# A helical minibinder on the edge of HicB

The surface covered on the Enterococcus antitoxin HicB is made of an exposed β-strand, the loop leading into it, and a neighbouring helix rich in aromatic side chains. A 67-residue minibinder lays two helices across this patch. All structures and binding effects here come from computation, and none from measurement.

Target sequence: MKKSYPVIFSAEENGYSVVFPDFAGATQGDNFEEAMSNAKEFLDGILAYYIDEDISVPSPTDIHQLNNLGNNKIVSLIQSDPSPFIQKKTVRKNVTVPEWLVARGEKDKINFSKVLTDALLKIYE

Starting binder: DLKELRKEFLRLIFKIQMEFEKIYKEIKKTGNEEEAMIFKEEMQEIMHELFKEMRKFMRELEKEEEQ

Predicted structure:
């Protein structure tokens, strides 16, 4: 699931400082391109953290609420995609499977965890 | 090796930011928006200072390696 969040960049002597209206985090960069890259990494990581902890992600601040900024500030929308980070966290679940399927799967050396994961991902596309 | 050290700093910083976010969320649950905003601003300032010190430290190591 992708979401776009506003990000505020403030020009400084030696680069940009970055703050997020919807999060307590911050970052920075030596130039605008680096600051953008670091902002995206932060958003991808923090959204993955929310999802991994089963916490509802905050709704993005409406960009219209971010008017009246100083001349040294820039607001940009950054699209975040936490999907690559979510799939790395796993938990153990006990399941019951018909004996004939287990026997067949073991004989064919099937990775039961992968099959279950793929099936669940397909359900939630 | 400096590249790996930078990565480890960023991982530590990210873990610290996740703890700040958890506390921020807890404060917002109490409905005290002013306290939540103050906490958010203080943590953002701390993170900016931490990034500055990390970059200063990395630049010092780069100078030693070049010499």

Binder helix 1 faces the target's helix, from Phe42 to Tyr50, and reaches the loop at Phe23 and Ala24. Binder helix 2 follows that loop and the strand from Ala26 to Gln28, out to Asp30. Each round mutates the template, meaning the best design so far, and is judged against it.

## Helix 1 and the far end of the strand

Round 1. Introducing Q17H + R55E into the binder decreases its predicted affinity for the target. In the template, binder Gln17 hydrogen-bonds to the backbone of target Ala26 and rests on Phe42, while binder Arg55 hydrogen-bonds to target Gln28 and forms a salt bridge with Asp30. The variant cannot be placed reliably. Glu55 would set one negative charge near another, a plausible cost, but the two mutations cannot be separated.

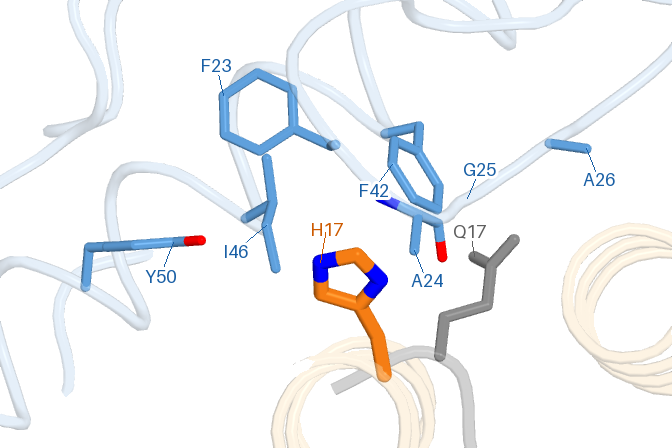
Q17H near target Ala26 and Phe42, with the old side chain gray, the new one orange and the target's residues blue. Only one of the repeated predictions is pictured each time, with dashes for its possible hydrogen bonds; only those that persist from model to model count as bonds in the text.

Round 2. The predicted binding call for F20L is essentially no change. Binder Phe20, on helix 1, only grazes target Ala24, so a smaller hydrophobic residue probably has little to lose. The variant's placement is uncertain, however, and the template keeps Phe20.

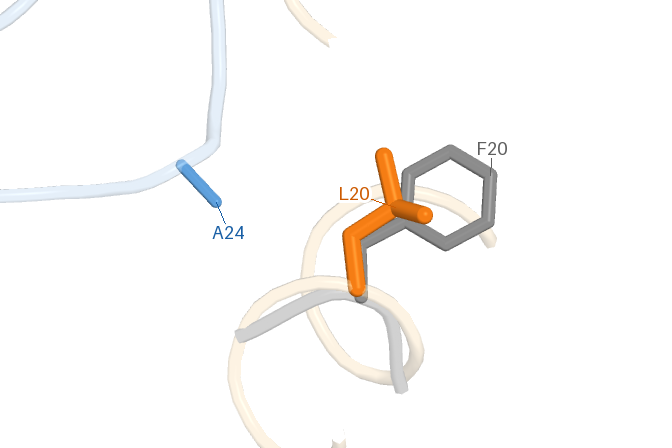
F20L beside target Ala24.

Round 3. Let's talk about Q17R. It is predicted to hurt binding. The neutral amide that links the binder to the target's Ala26 backbone gives way to a longer, charged side chain, and no dependable model of the complex emerges. Arginine may be too bulky for the space beside target Phe42. Gln17 stays.

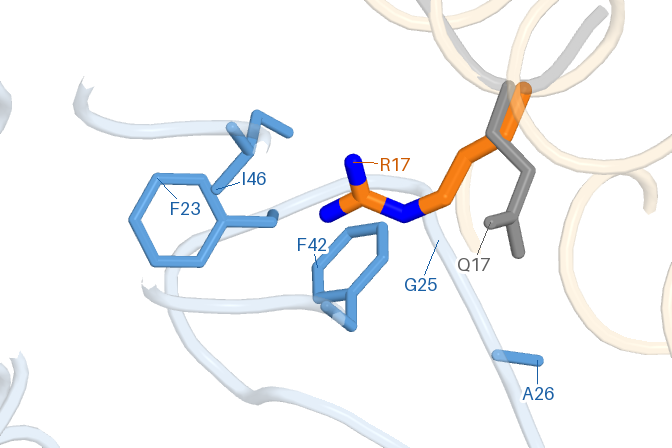
Q17R, with the variant laid onto the earlier design's pose, near target Gly25, Ala26 and Phe42.

Round 4. F20L + K25E makes predicted binding about the same. Binder Leu20 has no lasting contact with the target. Binder Lys25 lies against target Tyr50 and Ile55, whereas Glu25 keeps only Tyr50 and adds a hydrogen bond to it. Binder Glu21 also settles against target Ala24. These small exchanges seem to balance, and neither mutation is kept.

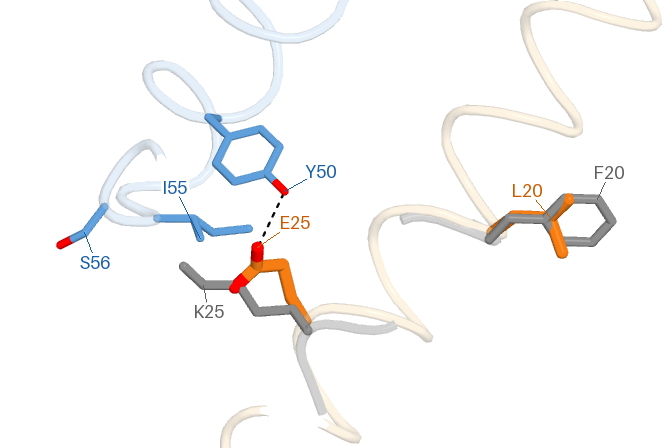
K25E and F20L, with target Tyr50, Ile55 and Ser56.

Round 5. Introducing F14W increases the binder's predicted affinity. Binder Phe14 sits over Gly45 of the target's helix, and Trp14 extends that contact to Phe42 and Ile46. Glycine has no side chain, so it likely leaves a shallow hollow that the broader indole covers better.

On helix 2, binder Lys40 loses its hydrogen bond to the target's Phe20 backbone and its packing against Pro21, and binder His48 loses its bond to the target's Val18 backbone. Even so, the Trp14 design becomes the template.

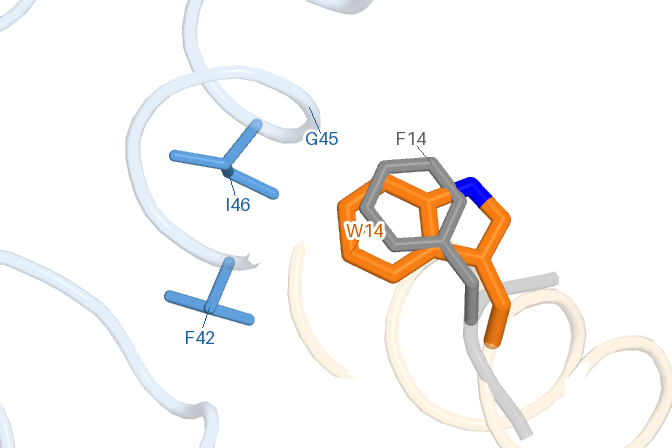
F14W against target Phe42, Gly45 and Ile46.

## The target loop and its flanks

Round 6. The predicted binding call for F20V + Y24L is a loss. Binder Phe20 hardly reaches the target, but binder Tyr24 lies against loop residues Phe23 and Ala24. With both rings gone, the binder has no well-defined position. Losing the tyrosine's cover over the loop is a reasonable suspect, although Val20 may contribute.

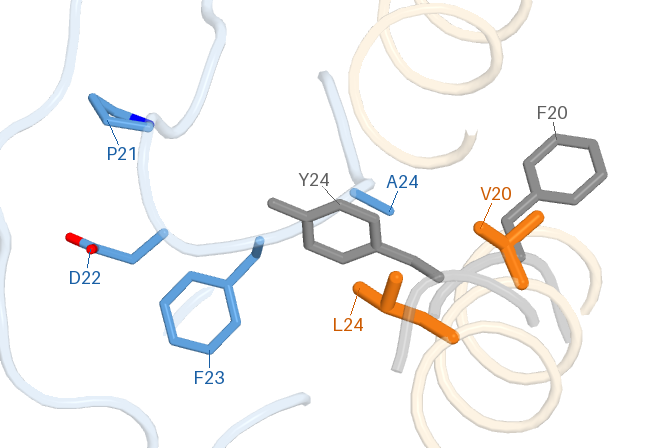
Y24L and F20V beside the target loop from Pro21 to Ala24.

Round 7. Let's talk about Q44L + R55H. The pair is predicted to hurt binding badly, and the resulting complex is too uncertain to read. In the template, binder Gln44 nestles among target Val19, Ala24 and Ala26 and hydrogen-bonds to the backbone of Phe23 and Gly25. Leucine cannot make those bonds. Histidine, in turn, is a doubtful substitute for binder Arg55 against target Gln28 and Asp30.

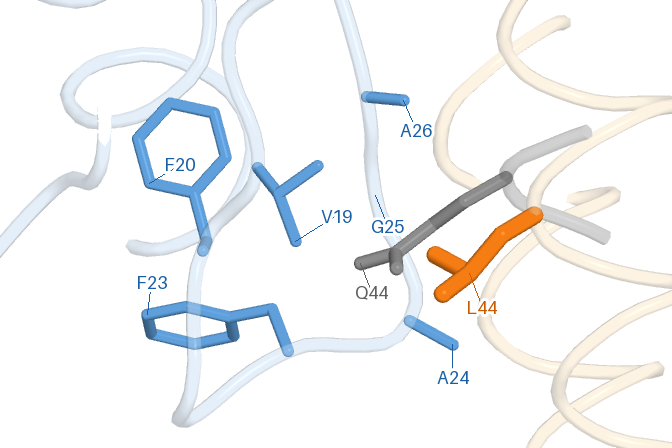
Q44L among target Val19, Phe23, Ala24, Gly25 and Ala26.

Round 8. R55H alone makes predicted binding weaker, again without a trustworthy pose. Histidine is shorter than arginine and mostly uncharged, so it probably cannot sustain the salt bridge to target Asp30 along with the hydrogen bond to Gln28. The drop is smaller than in round 7, which implies that Leu44 adds a cost of its own there.

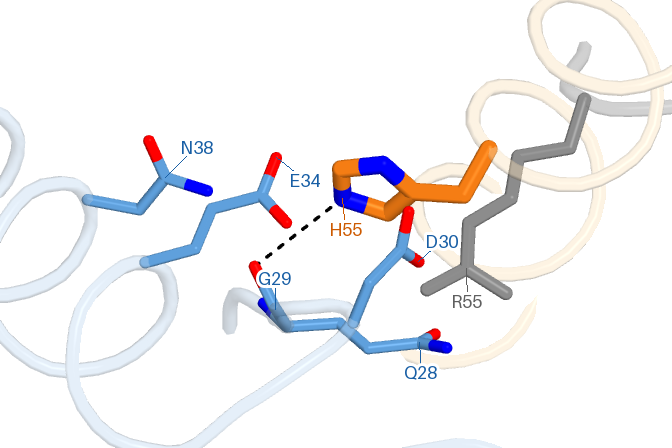
R55H near target Gln28, Asp30 and Glu34.

Round 9. Introducing Y24V decreases predicted affinity. The binder gives up the ring that lies on target Phe23 and Ala24, and its placement becomes unclear. Valine is short and a poor helix former, and either property could matter. As in round 6, a design with a smaller aliphatic residue here falls behind.

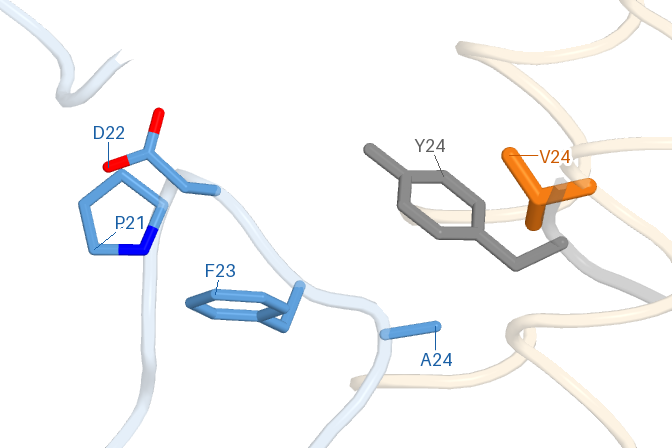
Y24V beside target Phe23 and Ala24.

Round 10. The predicted binding call for Q44N is a loss. Asparagine keeps the amide of binder Gln44 but is one methylene shorter. No reliable structure shows where it goes, but it likely falls short of the backbone of target Phe23 and Gly25. Reach appears to matter as well as chemistry.

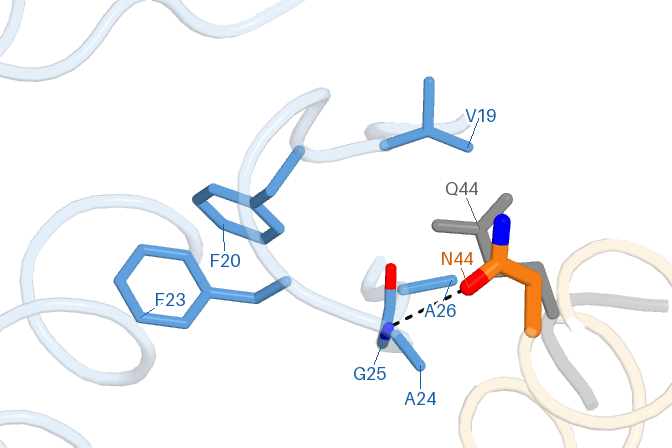
Q44N near target Phe23, Ala24 and Gly25.

Round 11. Let's talk about M18S. It is expected to hurt binding. Binder Met18, a turn along from Trp14, lies against Ile46 and Tyr49 of the target's helix. The serine variant finds no settled arrangement, plausibly because a small polar side chain leaves that hydrophobic surface uncovered.

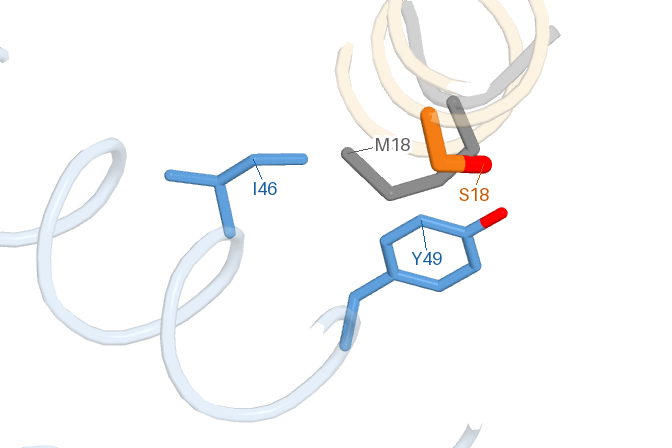
M18S beside target Ile46 and Tyr49.

Round 12. K22E + Q44M makes predicted binding much weaker, with no credible pose. Binder Lys22 leans on target Tyr49 in the template, and glutamate reverses its charge. Methionine has roughly the reach of binder Gln44 but lacks the amide that bonds to the target loop. That fits the other results at position 44, though Glu22 may share the blame. The template still differs from the start only by F14W.

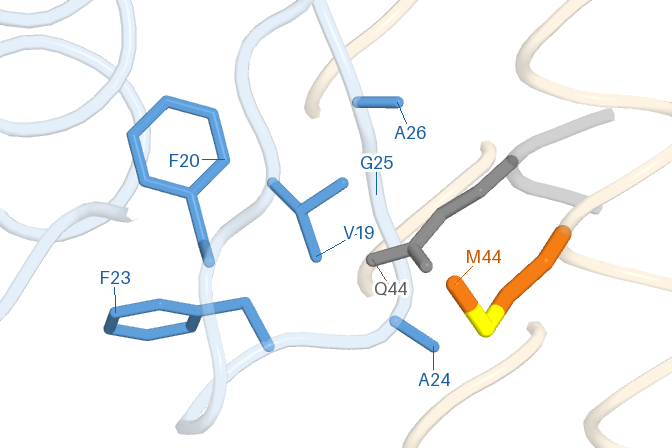
Q44M near target Val19 and the stretch from Phe23 to Ala26.

## Around target Ala24 and Ala26

Round 13. Introducing M47V greatly increases predicted affinity. Binder Met47, on helix 2, only brushes target Ala26, while Val47 packs against it. Nearby, binder His48 gains hydrogen bonds to the backbone of target Val18 and Thr27, and binder Lys40 regains its contact with target Pro21. Binder Arg55 no longer packs against target Gln28.

A compact side chain may let helix 2 seat more snugly along the strand, which would explain why a smaller residue makes better contact. Val47 joins Trp14 in the template.

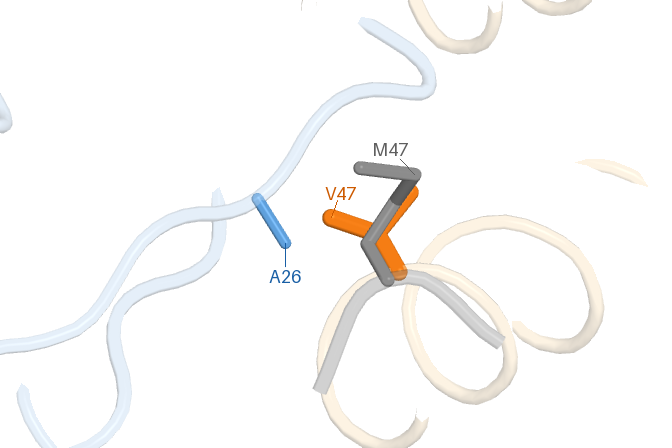
M47V against target Ala26.

Round 14. The predicted binding call for Q17D + Q44N is a large loss, and the complex is poorly defined. Binder Gln44 now bonds to the backbone of target Phe20, Phe23 and Gly25, and shortening it was already costly in round 10. Asp17 would put a negative charge beside target Phe42, where the neutral Gln17 bonds to Ala26. Both mutations may contribute.

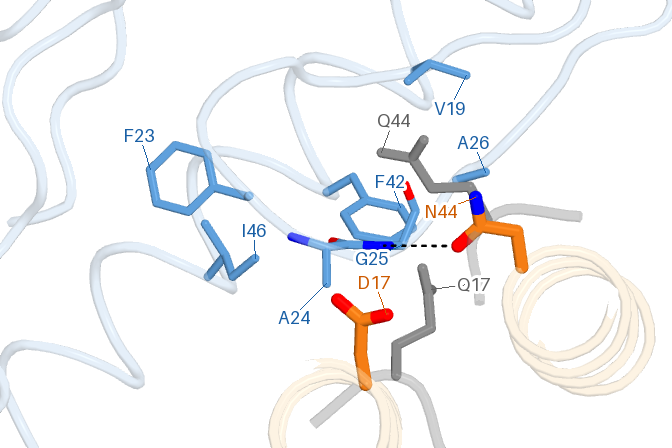
Q44N and Q17D, with target Phe23, Gly25, Ala26 and Phe42.

Round 15. Let's talk about E21Y + K40Y. This pair is predicted to hurt binding severely. Binder Glu21 hydrogen-bonds to target Tyr50 and the Ala24 backbone, and touches Phe23 and Ile46. Binder Lys40 bonds to the target's Pro21 backbone and lies along Pro21, Phe23 and Ala24. The variant has no convincing placement. Rigid rings probably cannot reproduce this grip on the loop, but their separate effects are unknown.

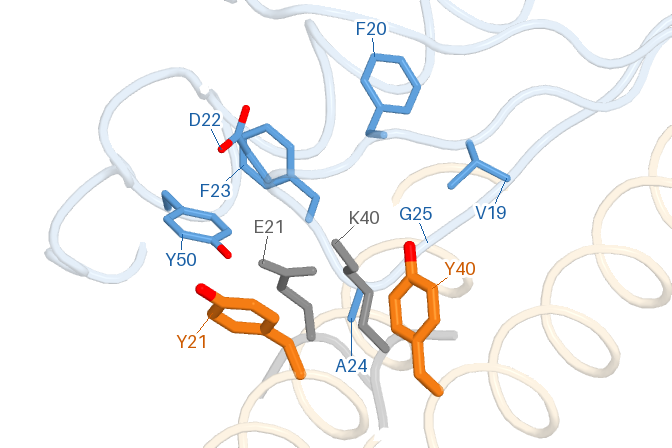
E21Y and K40Y around target Phe23, Ala24 and Tyr50.

## Across the target's helix and strand

Round 16. W14F makes predicted binding weaker. Back at phenylalanine, binder position 14 still touches target Phe42 and Gly45 but loses Ile46. A new salt bridge between binder Arg6 and target Glu34 does not make up the difference. The larger ring is thus favored with either methionine or valine at position 47, and Trp14 stays.

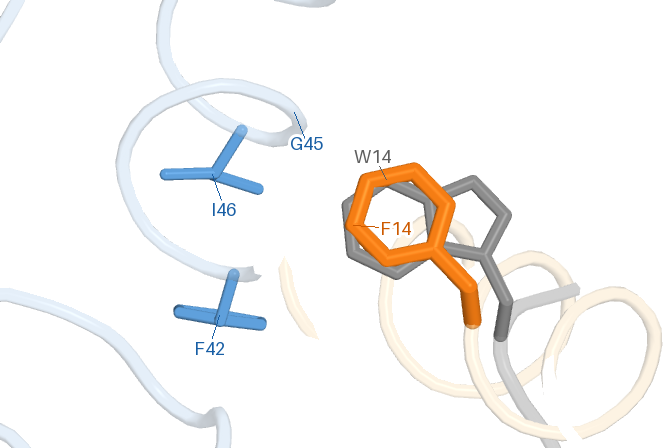
W14F against target Phe42, Gly45 and Ile46.

Round 17. Introducing F51M decreases predicted affinity. Binder Phe51, on helix 2, covers target Thr27 and Gln28, and Met51 touches the same residues. The only contact lost is a distant one, between binder Lys40 and target Pro21, so the contacts do little to explain the result. In this pose, a flat ring may simply fit the strand better than a flexible chain.

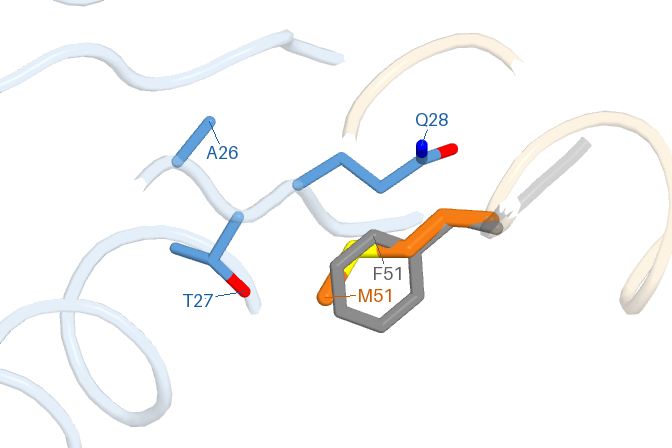
F51M over target Ala26, Thr27 and Gln28.

Round 18. The predicted binding call for Y24H + V47A is a loss. Binder His24 keeps the tyrosine's contacts with target Phe23 and Ala24, but Ala47 scarcely reaches target Ala26. Binder His48 loses its bonds to the backbone of target Val18 and Thr27, while binder Gln44 gains packing against target Gly25. This undoes much of what appeared with Val47 and suggests that alanine is too small, though His24 is not ruled out.

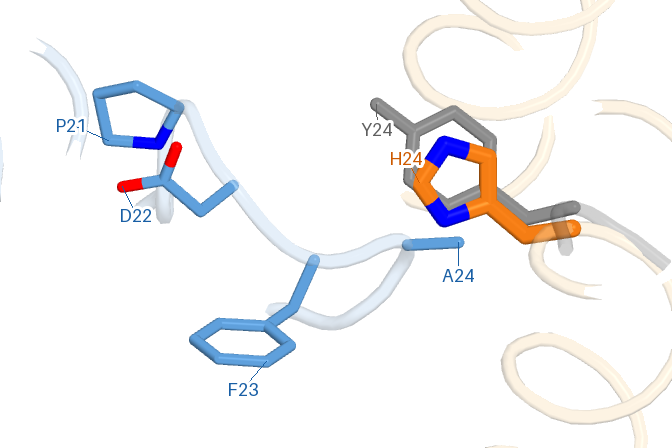
Y24H beside target Phe23 and Ala24.

Round 19. Let's talk about Q17A + F51M. The pair is predicted to help binding, and the binder shifts on the target. Binder Ala17 gives up the hydrogen bond to target Ala26 but still touches Phe42. Binder Met51 keeps target Thr27 and trades Gln28 for Phe42.

Along helix 1, binder Ile13 also meets target Phe42, Arg6 forms a salt bridge with target Glu41, and Arg11 touches target Gln87. In exchange, binder Met18 and Glu21 leave target Ile46, and Glu21 loses its bond to target Tyr50.

F51M alone lowered predicted affinity on this same template, so Q17A turns the outcome around, although it is never tested by itself. Shrinking residue 17 may make room for both helices to close around target Phe42. Both mutations are kept.

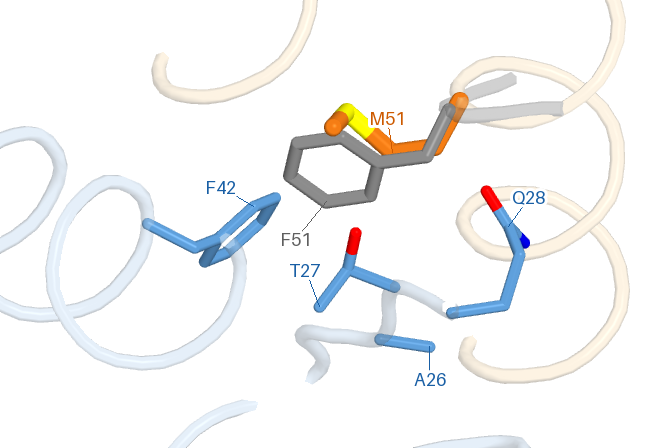
F51M, with the old binder laid onto the new pose, near target Thr27, Gln28 and Phe42.

## What the HicB surface asks of a binder

The best design overall carries F14W + Q17A + M47V + F51M. Its modelled interface is well defined, and it is predicted to bind far better than the starting design.

Final binder: DLKELRKEFLRLIWKIAMEFEKIYKEIKKTGNEEEAMIFKEEMQEIVHELMKEMRKFMRELEKEEEQ

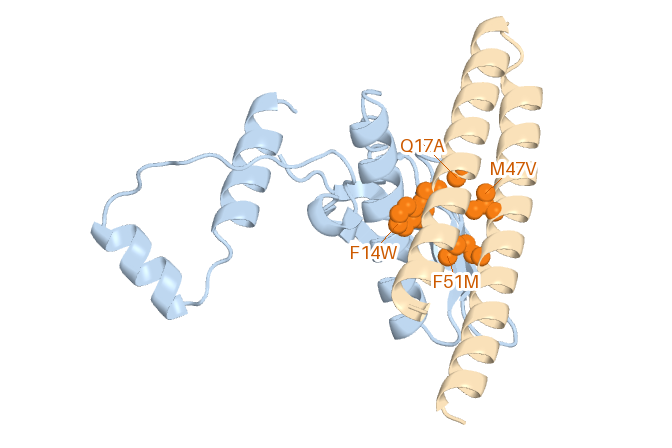
The whole final complex, with the target pale blue, the binder pale orange and the side chains that differ from the start shown as orange spheres.

The predictions favor a hydrophobic centre around target Phe42, which binder Ile13, Trp14, Ala17, Val47 and Met51 all touch in the final model. Position 14 does best with a broad ring over target Gly45 and Ile46. Position 47 favors compact valine against target Ala26. Alanine at 17 and methionine at 51 are supported as a pair, and Met51 with Gln17 is to be avoided. Position 18 favors a long hydrophobic side chain near target Tyr49.

Along the loop, the predictions favor polar side chains long enough to reach the target's backbone. The clearest case is binder Gln44, since every design with a shorter or nonpolar replacement falls behind. Binder Glu21 and Lys40 also bond to this loop and should not both become tyrosine. Binder Tyr24 fares better than the replacements tried, although it makes no notable contact in the final pose. Binder position 20 tolerates leucine, including alongside Glu25.

At the end of the strand, the predictions favor a long, positive side chain at position 55. In the final model, binder Arg55 bonds to target Gln28 and, together with Arg59, pairs with the target's acidic Asp30 and Glu34. The main things to avoid are losing that charge, putting a bulky or charged residue at position 17, trimming position 18 to serine, and removing or shortening the glutamine at position 44.